Scientist: The target is the ASCH domain-containing protein from Enterobacterales, and the binder is a 63-residue minibinder. Here are the sequences we start from.

Target sequence: MKALSIRQPWAWLITHGHKDIENRSWNTHQRGPVLIHASAQLASKADMEKAKEILRAKFGHSLMLPERKYFSYGAIVGVATITDCVEESDSPWFFGPKGFTLADAKTLKPVSIRGRLSFFETGLRPHAVFNLLVPNEHTDDTEIKAACFQGK

Starting binder sequence: SAREKFNSLSVERRRALVIKYKKDNPQNIEVIEKVKKMSDEEFLKHSAELVKVDKSFRDFLLQ

Here is the predicted structure of the unmutated complex.
Amino acid sequence: MKALSIRQPWAWLITHGHKDIENRSWNTHQRGPVLIHASAQLASKADMEKAKEILRAKFGHSLMLPERKYFSYGAIVGVATITDCVEESDSPWFFGPKGFTLADAKTLKPVSIRGRLSFFETGLRPHAVFNLLVPNEHTDDTEIKAACFQGK
Amino acid sequence: SAREKFNSLSVERRRALVIKYKKDNPQNIEVIEKVKKMSDEEFLKHSAELVKVDKSFRDFLLQ
Repeated sequence: MKALSIRQPWAWLITHGHKDIENRSWNTHQRGPVLIHASAQLASKADMEKAKEILRAKFGHSLMLPERKYFSYGAIVGVATITDCVEESDSPWFFGPKGFTLADAKTLKPVSIRGRLSFFETGLRPHAVFNLLVPNEHTDDTEIKAACFQGK
Repeated sequence: SAREKFNSLSVERRRALVIKYKKDNPQNIEVIEKVKKMSDEEFLKHSAELVKVDKSFRDFLLQ
């Protein structure tokens, strides 16, 4: 399954079902399930304050948002479904200029892998029942299999 | 081995262990409901993948 690399805290907000759109400068025809890769880059203080402000406006508080050090980084952390690519949205999470609308987001047990630009193939898929990643049936990549089979 | 131990159990016992393992995390409520409702055939397929890929579950089985 393809993944998209997203900076924290935005990856966390997507996989926990709070953020329903991903902002990009480019269009895509990609639709359906995509793995959410949390970028290795430390969440910025500015982005943390922006996320807290939106959460306070929507929920009256931001207590659900972890501190920057407790996010996963450089790992696949969940899955969501891309439903559309839009240039306008009423979502408080839409900053533009384009947005990939997201549904059916959920967290998965993290698997550390290097991120890549745009959509990239991982050789992994979500398990049908459990919230964890498994290798694709025909993957021969020993490094991908090792990353999946690590404890914690 | 944890896989050999788990694969030697009855379907009923395996299902109970998976539910017990998942019970402490509120995020697993939906997973637990699926595990309870699925057929024995579906459960055996999915639990075989779980024990293969999840080291934390293997460690749970050996305590």

Scientist: Where does the binder sit, and how far can I trust what you tell me about it?

Colleague: Every structure here is a model, and every effect on binding is a prediction scored from that model; nothing is measured. In the starting pose, the target's F130 is the greasy centre. The binder's K22, V31, V35 and L50 all pack against it. M38 covers the target's V129, H46 lies on H127 and V129, and V53 sits on L132, V134 and F149. Two acidic binder residues add charge pairs: E49 with the target's R125, plus a hydrogen bond to H127, and D54 with K109.

Scientist: The first step is Q27→F, in a binder loop. How does it do?

Colleague: It is predicted to bind worse, so the parent sequence stays as it is. Q27 only grazes the target's H16, T107 and N131, and F27 finds no lasting contact at all, although the binder's K52 now packs on F149. A likely reason is that a greasy ring gains little beside such polar neighbours.

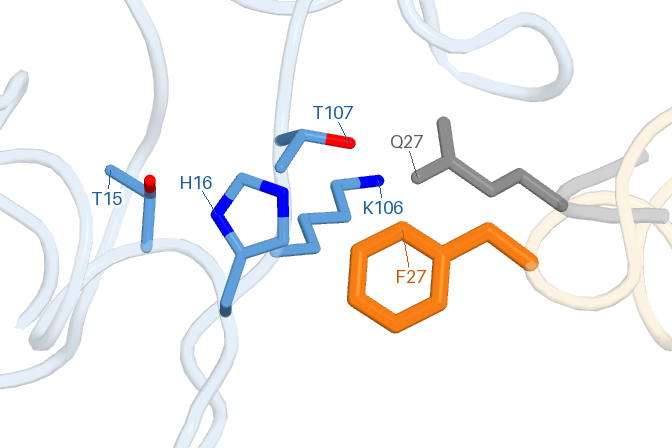
Close-up of Q27→F, with the old side chain in gray, the new one in orange and the target's T15, H16, K106 and T107 in blue. Only one of the repeated predictions is pictured each time, with dashes for its possible hydrogen bonds; the text goes by what most predictions agree on, which may be fewer bonds.

Scientist: Next, K45→R/E49→S/D54→E, all near or in helix 4.

Colleague: Predicted affinity is much lower, and the parent sequence is kept. K45 has no steady contact to lose, but E49 holds R125 and H127, and D54 holds K109. The model finds no placement of the variant it trusts, so there are no new contacts to read. Serine's lack of charge opposite R125 may hurt, though three substitutions together can't be told apart.

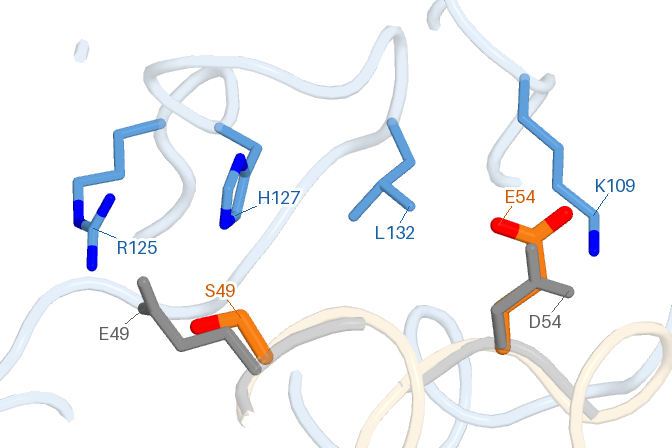
Close-up of E49→S and D54→E, the variant laid onto the earlier design's pose, with the target's K109, R125, H127 and L132.

Scientist: What about E49→S/K52→R/D54→E?

Colleague: This one is also far less likely to bind, by the model, and is not carried forward. K52 only brushes the target's F149, and arginine keeps its positive charge. The other two substitutions again alter the residues facing R125, H127 and K109. The new interface can't be placed reliably, so the blame can't be divided, but losing the charge at 49 remains a plausible contributor.

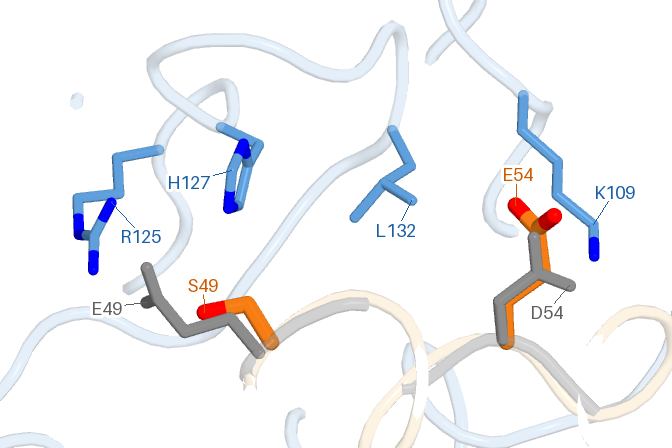
Close-up of E49→S and D54→E, the variant laid onto the earlier design's pose, with the target's K109, R125, H127 and L132.

Scientist: Then take D54→E by itself. The charge is the same.

Colleague: It is predicted to be severely damaging on its own, so D54 stays. Aspartate forms a salt bridge with the target's K109 from the loop after helix 4. Glutamate carries the same charge on a longer side chain, so length may matter here. That is only a guess, because the variant's pose is too uncertain to show what becomes of the pair.

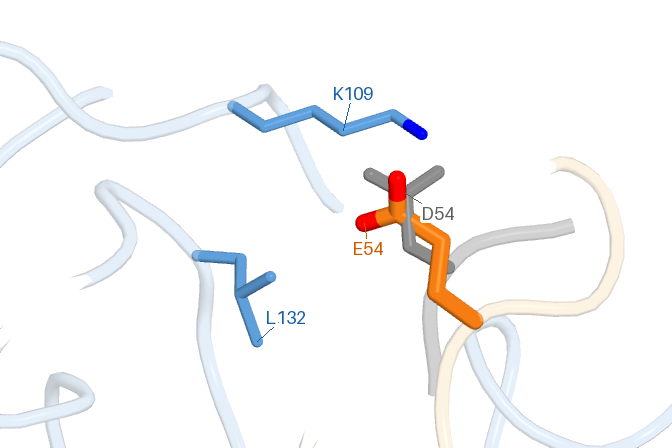
Close-up of D54→E, with the target's K109 and L132.

Scientist: And E49→S by itself?

Colleague: Predicted affinity again falls a long way, and the parent sequence keeps E49. In helix 4, that glutamate pairs with R125, hydrogen-bonds to H127 and packs on it. Serine is short and uncharged, so it can't replace the salt bridge, which probably explains much of the drop. The modelled complex is too unsure to reveal what serine does instead.

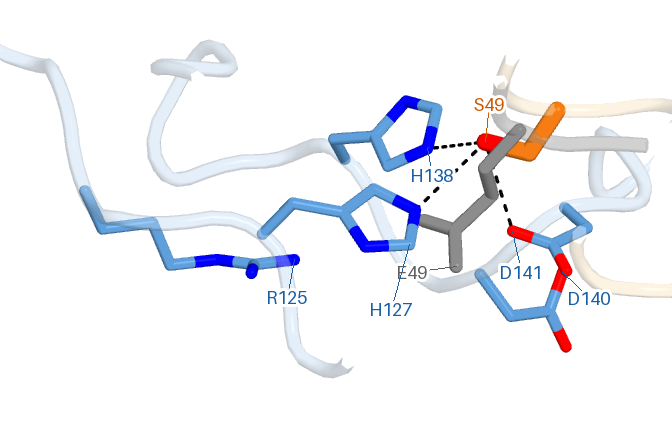
Close-up of E49→S, with the target's R125, H127, H138, D140 and D141.

Scientist: Now E30→D/D54→N/S56→A.

Colleague: The trio is predicted to bind far worse, and none of it is retained. E30 has no steady partner on the target, and S56 makes only slight contact with K109. D54 is the one with a salt bridge to K109, and asparagine has no charge to keep it. That fits the result, but the trio isn't separated and the model commits to no new pose.

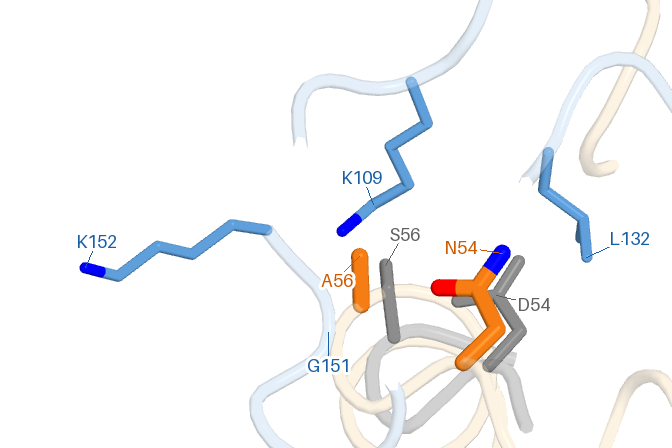
Close-up of D54→N and S56→A, with the target's K109, L132, G151 and K152.

Scientist: L50→V/V53→I/K55→P comes next, two greasy swaps and a proline.

Colleague: It is predicted to diminish binding greatly, so the parent sequence is unchanged. L50 packs on F130, V53 covers L132, V134 and F149, and K55 lightly touches F149 and G151. Valine is smaller than leucine and may fill the space by F130 less well. Still, no dependable pose emerges, and the set doesn't show which substitution does the harm.

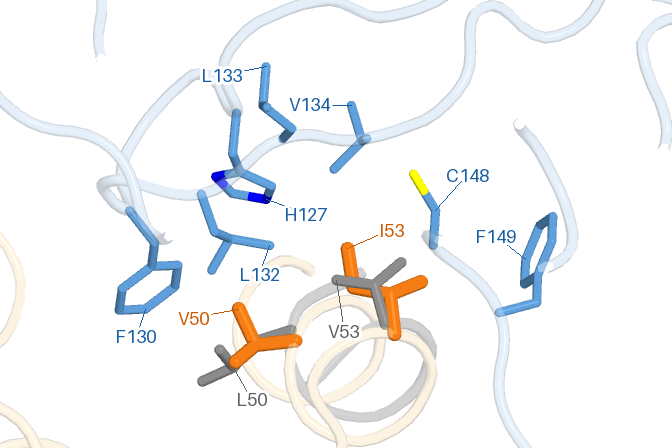
Close-up of L50→V and V53→I, with the target's H127, F130, L132, L133, V134, C148 and F149.

Scientist: How about K34→V/L50→M/K55→R?

Colleague: By the model, this is much less likely to bind, and it is dropped. K34 makes faint contact with the target's A128 and V129, L50 packs on F130, and K55 grazes F149 and G151. Methionine is greasy like leucine but differently shaped, so the fit against F130 may suffer. With the variant's interface unresolved, that stays a suspicion.

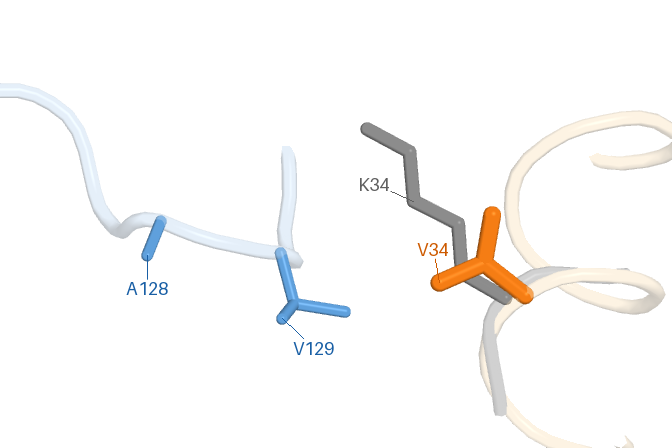
Close-up of K34→V, the variant laid onto the earlier design's pose, with the target's A128 and V129.

Scientist: And L50→S/D54→E/K55→N?

Colleague: Predicted affinity is far lower once more, and the parent sequence stands. Serine puts a small polar group where leucine's greasy side chain meets F130, a poor match for an aromatic ring. D54→E is already damaging alone in this parent sequence, so it may contribute too. K55 has only a light touch on F149 and G151. The model offers no trustworthy new contacts.

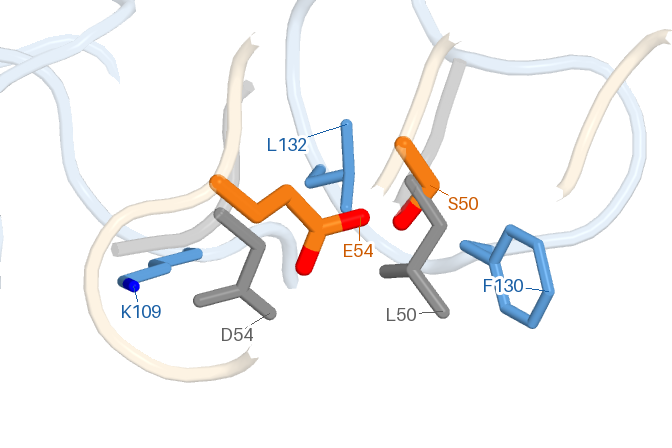
Close-up of L50→S and D54→E, the variant laid onto the earlier design's pose, with the target's K109, F130 and L132.

Scientist: Q27→L/V31→A/E49→L spreads across three parts of the binder.

Colleague: It is predicted to be highly damaging, and nothing is carried over. Q27 lies lightly against H16, T107 and N131; V31 packs on F130; E49 holds R125 and H127. Leucine at 49 has no charge to offer R125, which may be costly. The combination hides each share, and its pose is not one the model stands behind.

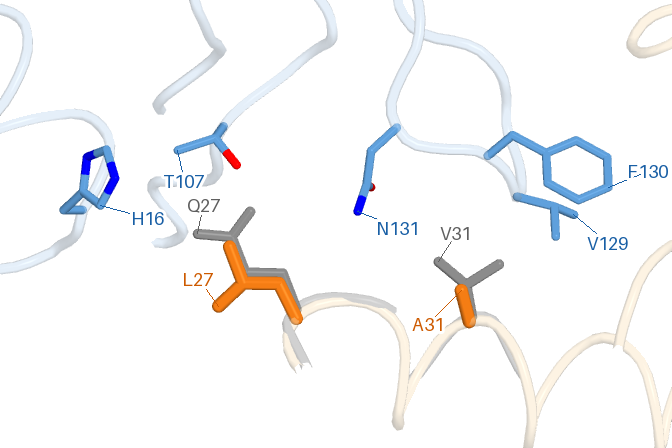
Close-up of Q27→L and V31→A, the variant laid onto the earlier design's pose, with the target's H16, T107, V129, F130 and N131.

Scientist: What does E49→Q/L50→F/R58→Y do?

Colleague: It is predicted to bind much worse, leaving the parent sequence in place. Glutamine is close to glutamate in size but neutral, so the salt bridge to R125 can't survive. L50 is the residue packed on F130, while R58 has only a weak touch on F149. The lost charge is a reasonable suspect, but the substitutions come together and their new contacts remain unclear.

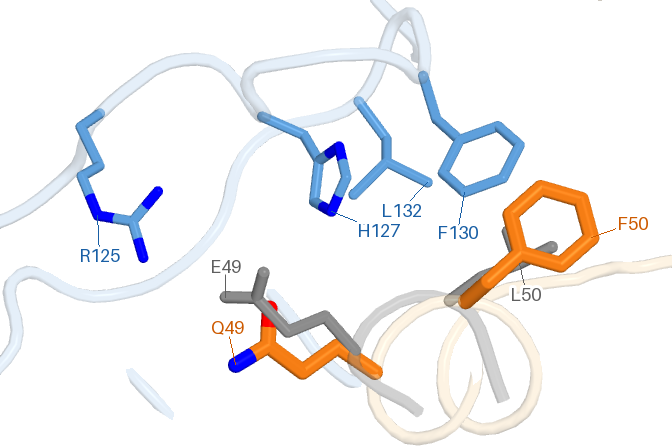
Close-up of E49→Q and L50→F, the variant laid onto the earlier design's pose, with the target's R125, H127, F130 and L132.

Scientist: Next is K22→F/E30→D/K45→R.

Colleague: This set is predicted to boost binding, and all three substitutions enter the parent sequence. K22 already lies on F130, and F22 does too, now ring against ring, which suits a greasy aromatic partner. D30 gains a hydrogen bond to the target's N131, where E30 had no steady contact. R45, like K45, touches nothing lasting, while the unchanged K34 now packs on V129. The gain belongs to the set, not to any one member.

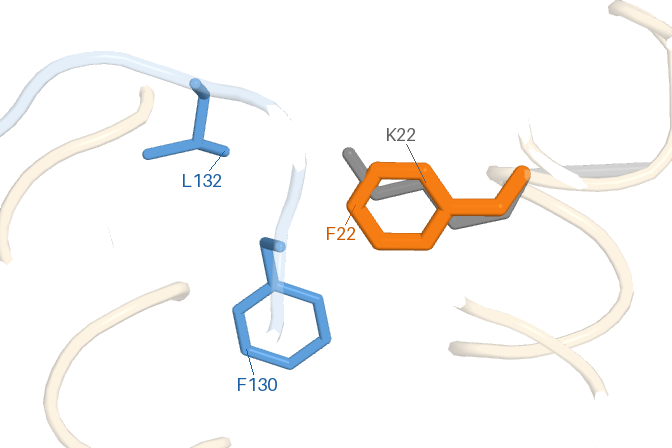
Close-up of K22→F, the old binder laid onto the new pose, with the target's F130 and L132.

Scientist: On that new parent sequence, try L50→F alone.

Colleague: It is predicted to be strongly damaging, so L50 stays. The contacts don't explain this: F50 still packs on F130 and also reaches L132, which looks like more greasy contact, not less. Perhaps the larger, rigid ring fits poorly in the space leucine fills, but the contact list doesn't show that.

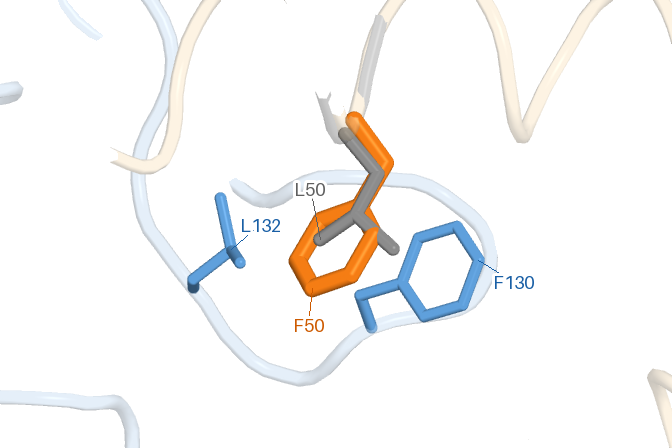
Close-up of L50→F, the old binder laid onto the new pose, with the target's F130 and L132.

Scientist: F22→Y/N28→Q/L44→V?

Colleague: Predicted affinity is essentially unchanged, and the parent sequence is kept. Y22 still packs on F130 and adds a hydrogen bond to N131. Q28 packs on N131, which N28 barely meets, and position 44 has no steady target contact either way. Meanwhile V53 trades packing on V134 for L132. Tyrosine keeps the aromatic ring, which may be why the swap costs nothing overall, though offsetting effects are possible.

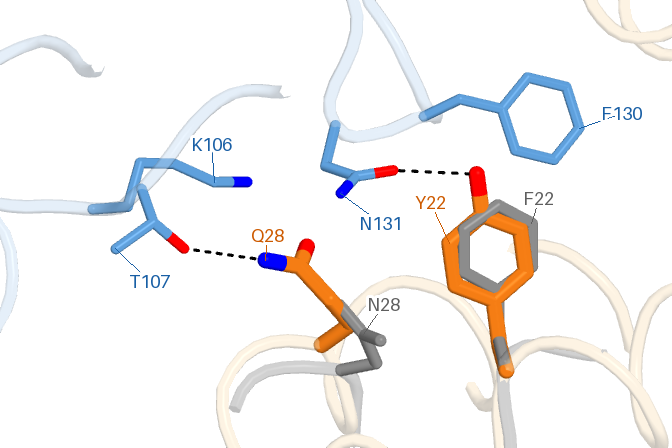
Close-up of F22→Y and N28→Q, the old binder laid onto the new pose, with the target's K106, T107, F130 and N131.

Scientist: What if position 45 goes back, R45→K?

Colleague: It is predicted to be tolerated, with no real difference, and the parent sequence keeps R45. Neither side chain has a steady target contact, and both are positively charged, so a flat result makes sense. It also hints that K45→R adds little to the earlier three-part gain.

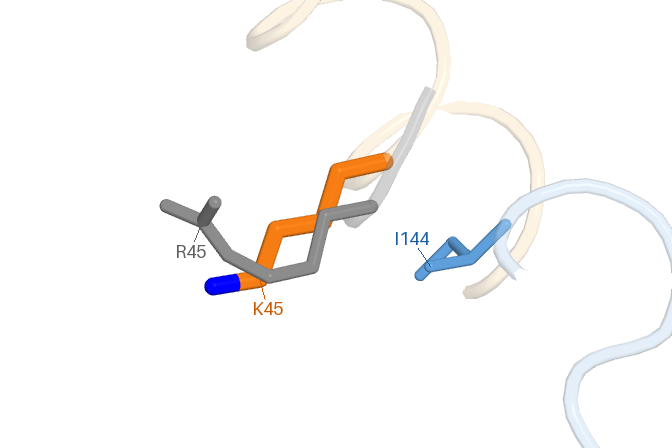
Close-up of R45→K, with the target's I144.

Scientist: Now V53→I alone, in helix 4.

Colleague: This is predicted to be advantageous, and I53 joins the parent sequence. V53 packs on the target's V134, whereas I53 packs on L132 and F149. The extra greasy bulk probably suits those neighbours. There are costs elsewhere: E49 loses its salt bridge with R125 and its packing on H127, and K34 comes near the target's K106, which has the same charge. The model still favors the whole.

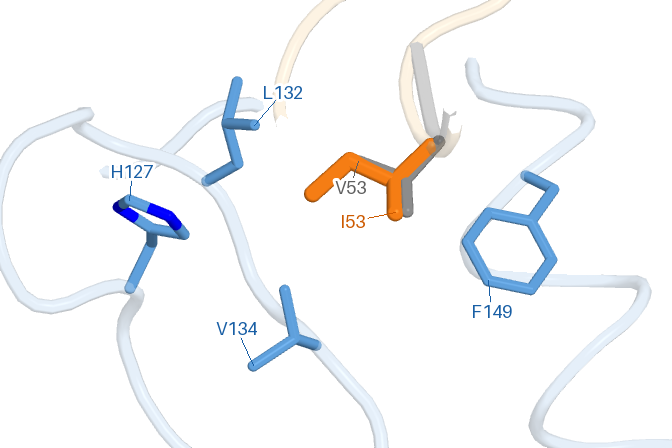
Close-up of V53→I, the old binder laid onto the new pose, with the target's H127, L132, V134 and F149.

Scientist: And L50→A in this latest parent sequence?

Colleague: Binding is predicted to be far worse, so leucine remains. A50 still meets F130, but with a much smaller side chain, and less greasy surface there is the likely cost. The polar contacts near N131 shift as well: the hydrogen bonds from Q27's backbone and from D30 disappear. Q27 gains one to T107, D54 packs on K109, and the K34–K106 approach goes away, yet none of this makes up the loss.

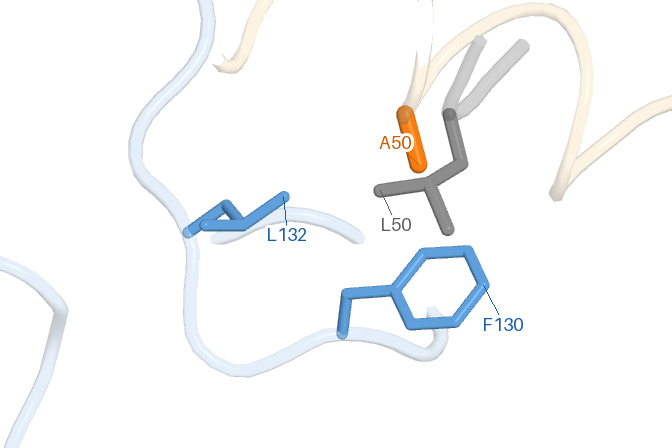
Close-up of L50→A, with the target's F130 and L132.

Scientist: I32→V/E49→S/D54→E brings back two familiar substitutions, but in a different background.

Colleague: Here the set is predicted to bind better, and all three are carried forward. E49 now has only its hydrogen bond to H127, with no salt bridge to R125 left to lose. S49 hydrogen-bonds to the target's H138 and D140 and packs on D140 and E143. R45 finally finds partners, packing on D140 and pairing with D141, and H46 hydrogen-bonds to D140. Taking a negative charge away from this acidic stretch plausibly helps. E54 keeps both the salt bridge to K109 and the packing on L132, while I53 loses its own contact with L132. Position 32 has no steady contact before or after, and the three aren't separated.

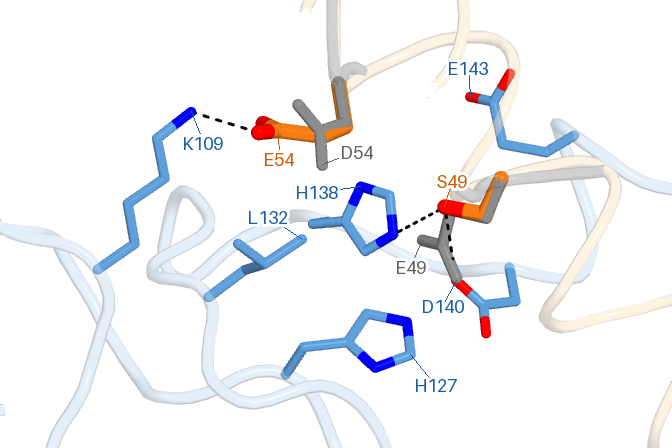
Close-up of E49→S and D54→E, the old binder laid onto the new pose, with the target's K109, H127, L132, H138, D140 and E143.

Scientist: So which sequence comes out on top, and how does it compare with the start?

Colleague: The last one does. It carries K22→F, E30→D, I32→V, K45→R, E49→S, V53→I and D54→E, and its predicted affinity is much higher than the starting design's, with a confidently modelled interface. Whether it really binds is unknown.

Final binder sequence: SAREKFNSLSVERRRALVIKYFKDNPQNIDVVEKVKKMSDEEFLRHSASLVKIEKSFRDFLLQ

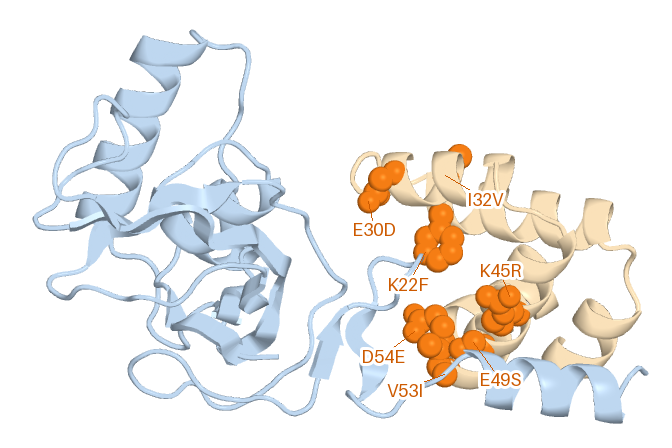
The whole final complex, with the target in pale blue, the binder in pale orange and the side chains that differ from the start as orange spheres.

Scientist: What does this target want from a binder, then?

Colleague: The predictions favor a greasy, well-fitted patch around F130. Leucine at 50 is the firmest lesson: alanine and phenylalanine each do great predicted harm alone, and valine, methionine and serine appear only in sets that fail badly. Position 22 seems to suit an aromatic ring, since phenylalanine arrives with a gain and tyrosine with no change, though always in company. V31 also covers F130, and isoleucine at 53 is favored on its own in the improved background.

Scientist: And the charged and polar positions?

Colleague: Match the charge to the neighbour. Position 54 wants an acid facing K109, but which acid depends on background: glutamate is damaging alone at the start and acceptable within the final set. Position 49 depends on background too. Glutamate serves while it pairs with R125; serine fits the later set, beside D140 and E143. Near that acidic stretch, the final model favors positive side chains, with R45 pairing with D141 and K52 with E143. D30 bonds to N131 and pairs with K106 in the final model, though its own effect is never isolated.

Scientist: What is best avoided?

Colleague: The predictions count against resizing L50, putting phenylalanine at 27, and removing the charge at 49 while it still holds R125. K34 sits close to K106 with like charge, a possible weak spot, but the only substitution tried there, valine, comes within a failing set, so a better choice remains open. Above all, retest a substitution when its surroundings change, because its predicted effect can change with them.